Designing a minibinder against a putative outer membrane protein from Xanthomonadales

Target sequence: MRNILLAAALAALSFGASAQMREVVEVPAGALDQADVDFLRTADTANIDQLTFAMRVTGRARTSVRSLAENVLGSHRKADDALRMLATAKNVELDHRMSPRAQSEADDLLRRDVDVDRMYVEDLARDSADMIALYEAARDTSRDPDIRQYAETMLPALRSNQRQAEDRLARAGLARE

Starting binder: MSNAFIKDLLEMLEKALEKSDVDDETRKEIKAKKKFLKAVDDSDDDDDDAFDEILDKVFDIYIFVLKVLDSV

Folding the sequences together gives this model.
């Protein structure tokens, strides 16, 4: 797909929408389309968010979800490491920053007046569902085979994280709304 | 607190220290961060009022080493 010099020979044959069909848009060899760049940067932010949440929870001396948070640290570190190598190979710069939304959520995990374990598990279930959707879209629609393979490789861990979070909510009587 | 993440981070800092294009100031930062992480890795996992700040520093070190490893 990186050689999608497509439109020149092929789609120029379409004919009715004359302006865009008469001009071939060359895609440079090795360049990612914008959706792929957006995936890499969004996935980087999402991995950093989850690493921050899990690290703050694993530091709590009496967390009931320590093993879950340690699994999340491991899986998202691996996802982020593979993502960085992929982004470097594709010449995409990642800024390794939390999302603005996640900063508030991470600060809430430091509170001592609320059930932080419940908050973490609720956030993990929601965020894992969002990351699964993001990675499934990349697996299914990316024109870059390395990005498709990366997404496919990481999805089992994301699904495991979601399942474990949902199981804990169900045991606590805190089913997801 | 024994943590696979901290051990992975120490390994990443060692790889960063071996890069040939790292200037002397950055080498000093890498060495200082390794020393801090070793102390965290060796410490007991008891409650400590400064524990939240320790974890923020661990995460800042993770972001730091990612940027060093990504640099040319």
């Amino acid at each position: 797909m990186r050689n999608i010099l497509l439109a020149a020979a092929l789609a120029a044959l379409s004919f009715g929408a004359s302006a865009q069909m008469r001009e071939v848009v060359e895609v440079p060899a090795g360049a990612l389309d914008q959706a792929d760049v957006d995936f890499l940067r969004t996935a980087d932010t999402a991995n950093i968010d989850q690493l921050t949440f899990a690290m703050r929870v694993t530091g709590r001396a009496r967390t009931s979800v320590r093993s879950l948070a340690e699994n999340v640290l491991g899986s998202h570190r691996k996802a982020d490491d593979a993502l960085r190598m992929l982004a470097t190979a594709k010449n995409v710069e990642l800024d390794h920053r939390m999302s603005p939304r996640a900063q508030s959520e991470a600060d809430d995990l430091l509170r001592r007046d609320v059930d932080v374990d419940r908050m973490y598990v609720e956030d993990l279930a929601r965020d894992s569902a969002d990351m699964i959707a993001l990675y499934e879209a990349a697996r299914d629609t990316s024109r870059d085979p390395d990005i498709r393979q990366y997404a496919e490789t990481m999805l089992p861990a994301l699904r495991s994280n979601q399942r474990q979070a949902e199981d804990r909510l169900a045991r606590a009587g805190l089913a997801r709304e | 607190m024994s943590n696979a993440f901290i051990k992975d981070l120490l390994e990443m800092l060692e790889k960063a220290l071996e890069k040939s294009d790292v200037d002397d100031e950055t080498r000093k930062e890498i060495k200082a961060k390794k020393k801090f992480l070793k102390a965290v890795d060796d410490s007991d996992d008891d409650d400590d009022d400064a524990f939240d700040e320790i974890l923020d520093k661990v995460f800042d070190i993770y972001i730091f080493v990612l940027k060093v490893l990504d640099s040319v």

All structures and binding outcomes here are computed predictions, not laboratory measurements.

What happens if the binder takes M to Q at position 12 and L to I at position 66? Predicted affinity falls. L66 lay against the target's H96, while M12 had no lasting contact. The mutant cannot be placed reliably on the target, so contacts offer no explanation, and the starting design remains the reference.

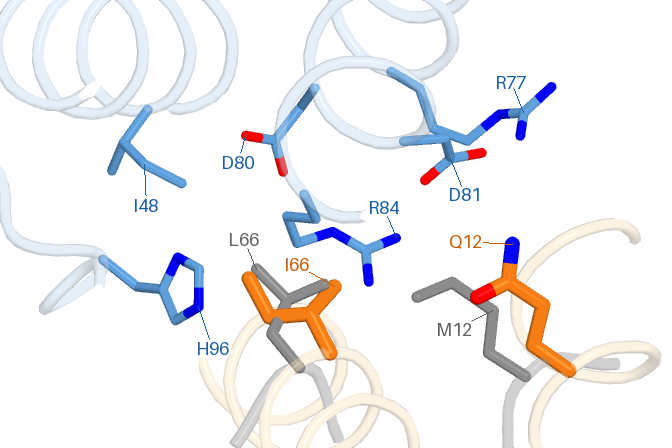
L66I and M12Q near the target's I48, R84 and H96, with old side chains gray, new ones orange and target residues blue. Here and below, any dashes link polar atoms that lie close in one sampled model; the discussion ignores those that don't recur across predictions.

How about D to E at position 48 and F to M at position 59? The pair is predicted to strengthen binding greatly and becomes the reference. Unlike the shorter aspartate, E48 forms a salt bridge with the target's R112. M59, in the binder's third helix, keeps phenylalanine's contacts with the target's L51, T52 and M55, though not I48. The binder's D52 also gains a bridge to the target's R60. Reach and flexibility may both help, but their shares cannot be separated.

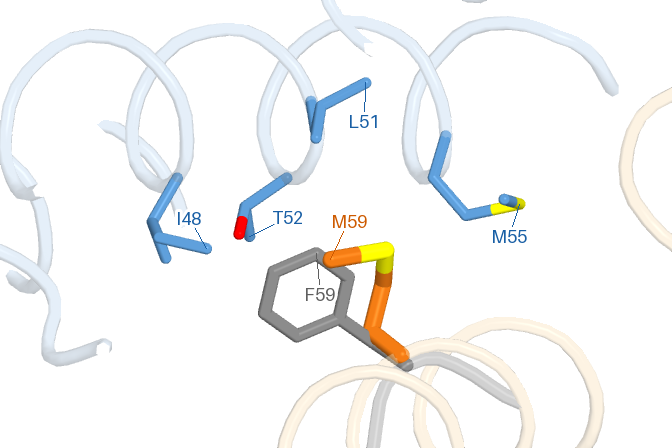
F59M beside the target's I48, L51, T52 and M55.

What of D to T at position 56 with M to Q at position 59? These are predicted to weaken binding. T56 gives up aspartate's salt bridge to the target's R56. Q59 hydrogen-bonds to that arginine but leaves the target's L51, and the binder's Y62 loses its hydrogen bond to the target's D80. Neutral polar groups may be poor substitutes for a charge pair and a hydrophobic contact.

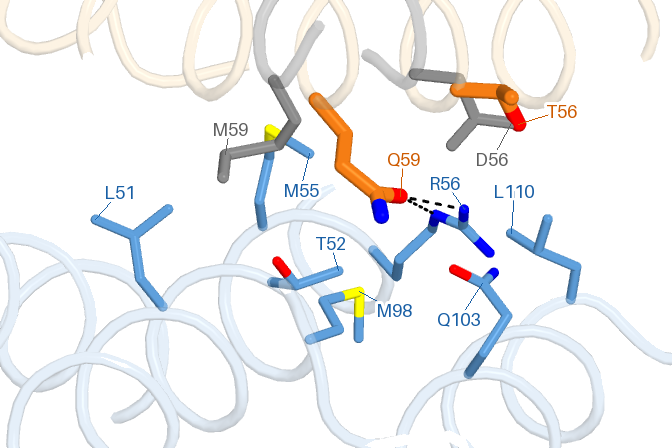
M59Q and D56T with the target's L51, T52, M55 and R56.

What does D to Y at position 8, in the first helix, do alone? Predicted affinity drops. Tyrosine still lies against the target's R77 and adds a hydrogen bond to its D81, but cannot keep aspartate's salt bridge with R77. In this setting, that seems an unfavorable trade.

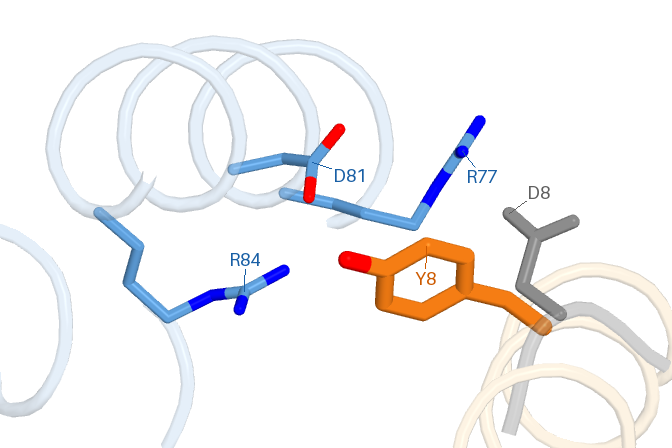
D8Y near the target's R77, D81 and R84.

Where do M to L at position 59 and I to K at position 63 lead? To a steep fall in predicted affinity. L59 lacks methionine's contact with the target's L51, and K63 only grazes the target's I48, where isoleucine sat snugly. Both changes loosen hydrophobic contact, a plausible cause.

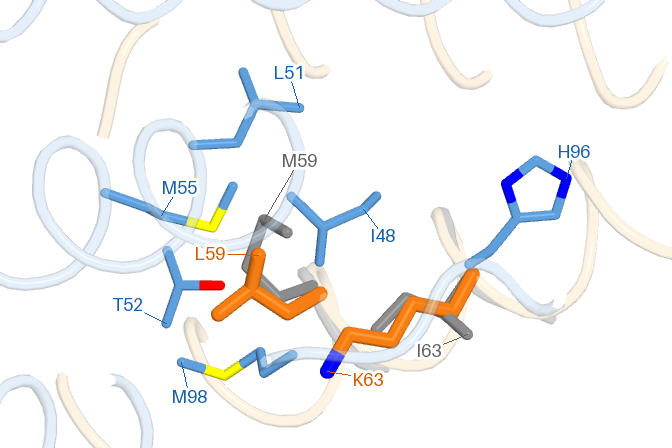
M59L and I63K with the target's I48, L51, T52 and M55.

And D to N at position 49, D to Y at position 56 and M to F at position 59? Together they are predicted to weaken binding severely. D49 and D56 bridged to the target's R112 and R56, and M59 met its L51, T52 and M55. No dependable bound structure emerges, so the loss of charge is only a suspect.

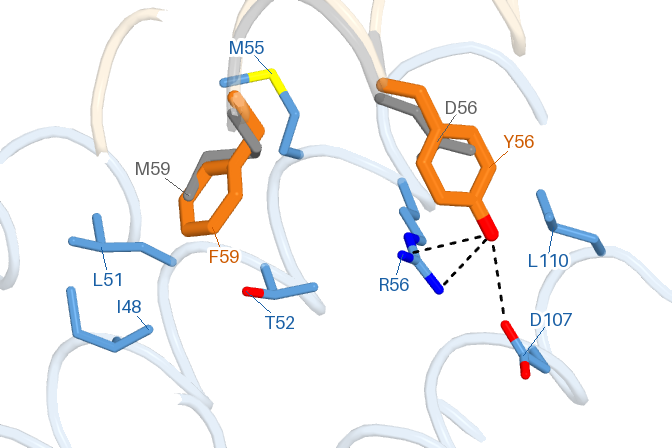
M59F and D56Y near the target's L51, T52, M55 and R56.

What follows from F to I at position 5 and D to E at position 49? Predicted affinity falls sharply. F5 spanned the target's M55 and R77, whereas the smaller isoleucine reaches only R77. E49 keeps its charge but not the bridge to the target's R112, and the binder's D52 parts from the target's R60. Either mutation could be responsible.

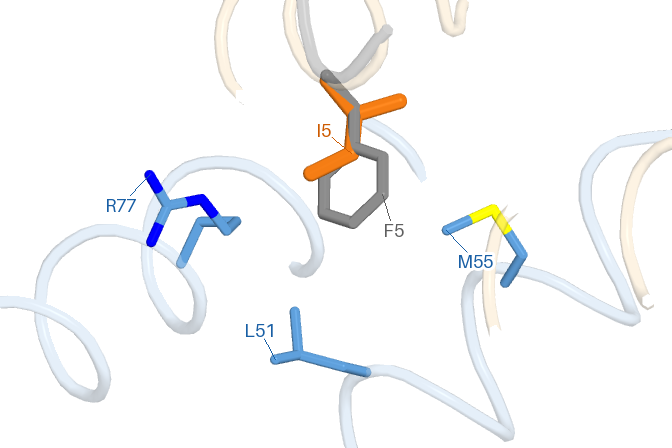
F5I beside the target's L51, M55 and R77.

Suppose we make F to Q at position 5 and K to L at position 67? Again, binding is predicted to weaken greatly. K67 only brushed the target's D95 and H96, so losing the F5 ring from the target's M55 and R77 seems the likelier cause. The mutant's placement is too uncertain to confirm this.

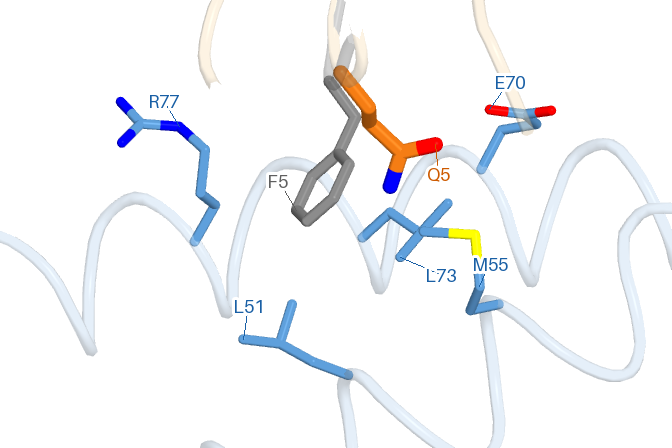
F5Q, overlaid on the earlier design's pose, with the target's M55, L73 and R77.

What if D to Y at position 8 comes with D to G at position 52? Predicted affinity is essentially unchanged, and the reference stays. Y8 again swaps the salt bridge with the target's R77 for a hydrogen bond to its D81. G52 abandons bridges to the target's R60 and R112 and scarcely meets its L110. The contacts do not explain why this fares better than Y8 alone, but the D52 bridges appear dispensable here.

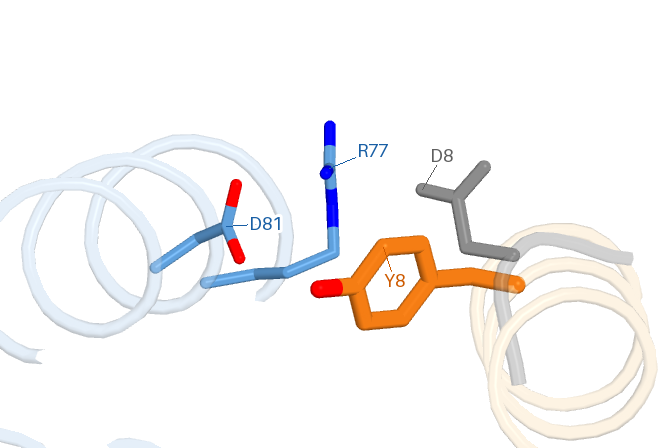
D8Y with the target's R77 and D81.

What comes of D to I at position 46, in a binder loop? It is predicted to strengthen binding, and this mutant becomes the reference. Neither residue makes lasting contact with the target, and the binder's D49 even loses its bridge to the target's R112. Contacts do not account for the gain; an effect on the acidic loop's shape or charge is one guess.

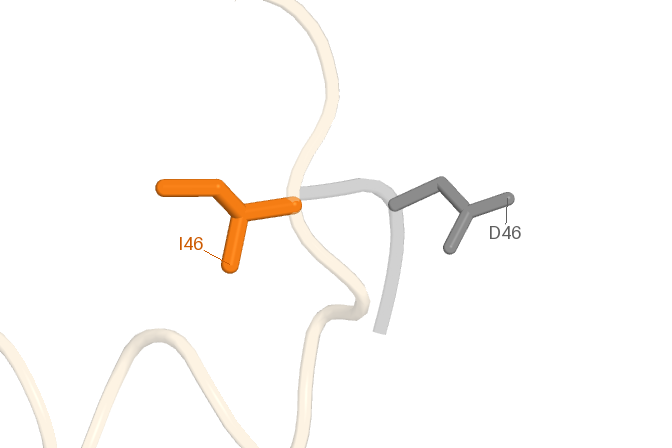
D46I, with no target residue near enough to draw.

How do A to E at position 50, D to G at position 52 and I to T at position 63 fare? Predicted affinity declines. Position 50 stays off the interface. G52 forfeits the bridge to the target's R60, and T63 keeps isoleucine's contact with the target's H96 but not I48. These losses may add up, though none is isolated here.

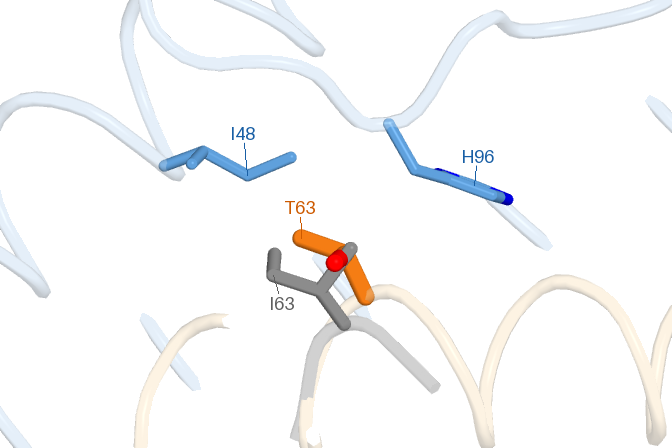
I63T near the target's I48 and H96.

Now what about D to Y at position 8, A to E at position 50 and L to A at position 55? Predicted affinity rises, and all three enter the reference. Y8 rests against the target's R77 without a salt bridge, and E50 makes no lasting contact. A55 touches the target's M55, as leucine did, and also its R56. The binder's E48, D49 and F51 gain contacts with the target's R60, R112 and T58, respectively. Perhaps the smaller alanine lets the helix settle closer, but the gain belongs to the combination.

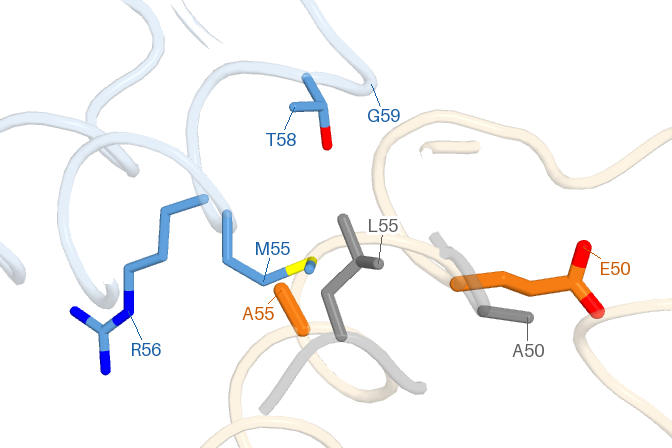
L55A and A50E with the target's M55, R56, T58 and G59.

What do F to Y at position 5, M to I at position 59 and L to I at position 66 bring? A large drop in predicted affinity. Y5 trades the target's R77 for its L51, I59 keeps methionine's partners, and I66 adds the target's R84 to H96. The binder's E48 and D70 lose close contact with the target's R60 and H96. The new shapes may disturb the fit, though these modest shifts hardly explain so large a loss.

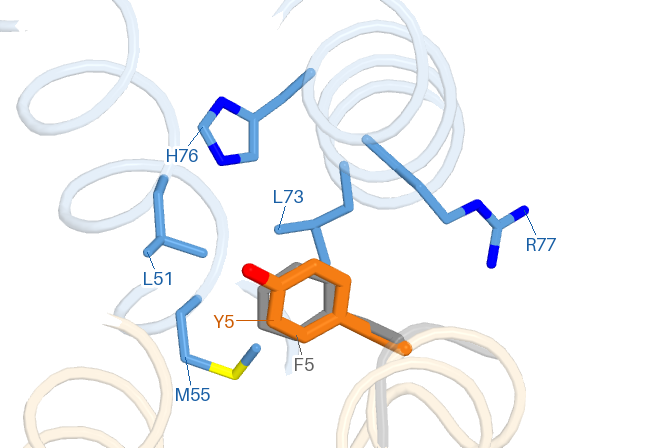
F5Y among the target's L51, M55, L73 and R77.

And F to W at position 5 with L to Y at position 66? These are predicted to weaken binding greatly. W5 keeps the target's M55, L73 and R77, while Y66 stays by its H96, reaches R84 and hydrogen-bonds to D81. Yet the binder's E48, I63 and D70 lose close contact with the target's R60, I48 and H96, respectively. The bulkier rings may push other residues out of place.

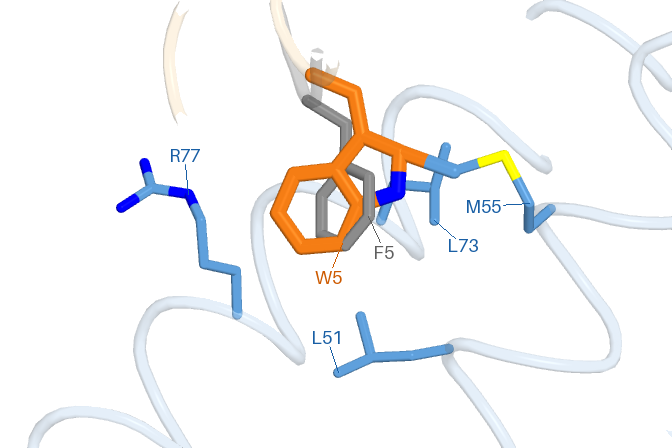
F5W beside the target's M55, L73 and R77.

What if F to W at position 5 joins D to N at position 56 and M to L at position 59? Predicted affinity plunges. W5 loses the target's L73 and L59 its L51, while N56 offers the target's R56 a hydrogen bond in place of a salt bridge. Each similar-looking replacement gives something up, and any could contribute.

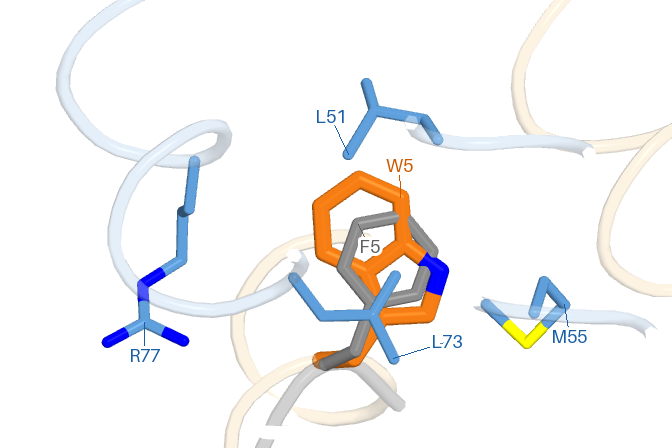
F5W with the target's L51, M55, L73 and R77.

What does I to T at position 63 do by itself? Predicted affinity holds about level, and the reference is kept. Threonine meets the target's I48 as isoleucine did, suggesting that a smaller branched side chain suffices in this setting.

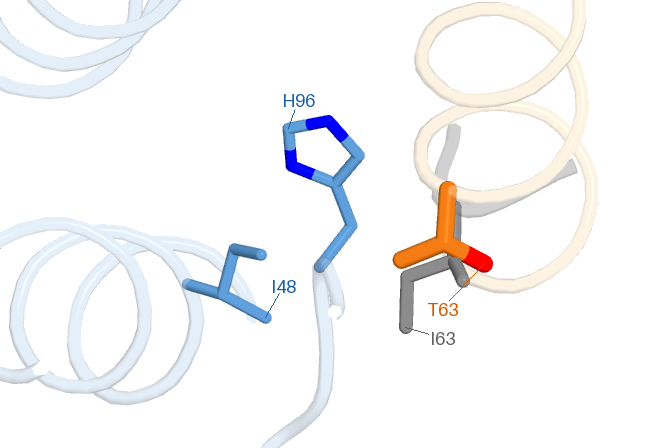
I63T beside the target's I48 and H96.

The best design overall thus carries D to Y at position 8, D to I at 46, D to E at 48, A to E at 50, L to A at 55 and F to M at 59. It is predicted to bind far more strongly than the starting design, and its interface is modelled with confidence.

Final binder: MSNAFIKYLLEMLEKALEKSDVDDETRKEIKAKKKFLKAVDDSDDIDEDEFDEIADKVMDIYIFVLKVLDSV

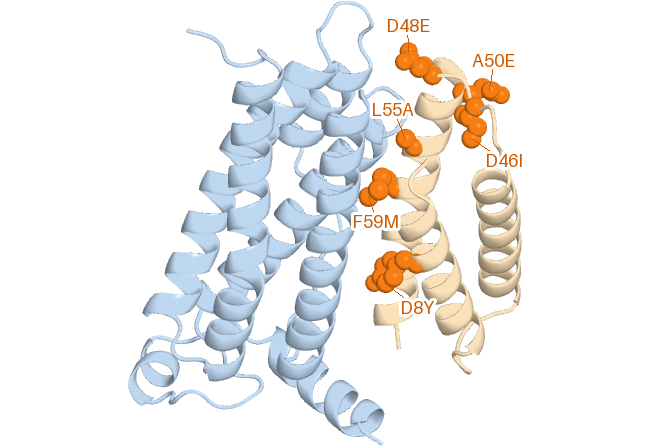
The final complex, with the target pale blue, the binder pale orange and side chains that differ from the start as orange spheres.

What, then, does this target want? The predictions favor a hydrophobic center, with the binder's F5 against the target's M55, L73 and R77, and a flexible M59 against its L51, T52 and M55. Every mutant that replaced either residue fared worse, though always with other mutations present. Nearby, they favor a small residue at binder position 55, at least alongside Y8 and E50, and isoleucine or threonine at 63 facing the target's I48.

Around that center, the predictions favor acidic residues facing the target's arginines: D56 for R56, and E48 and D49 for R60 and R112, with D52 less essential. The binder's Y62 and D70, never varied, bond to the target's D80 and R84, while L66 lies against its H96. Away from the interface, isoleucine is preferred to aspartate at binder position 46. The changes to avoid, judging mostly from combined mutations, are reshaping binder positions 5, 59 or 66, neutralizing 56, putting lysine at 63, and introducing tyrosine at 8 on its own.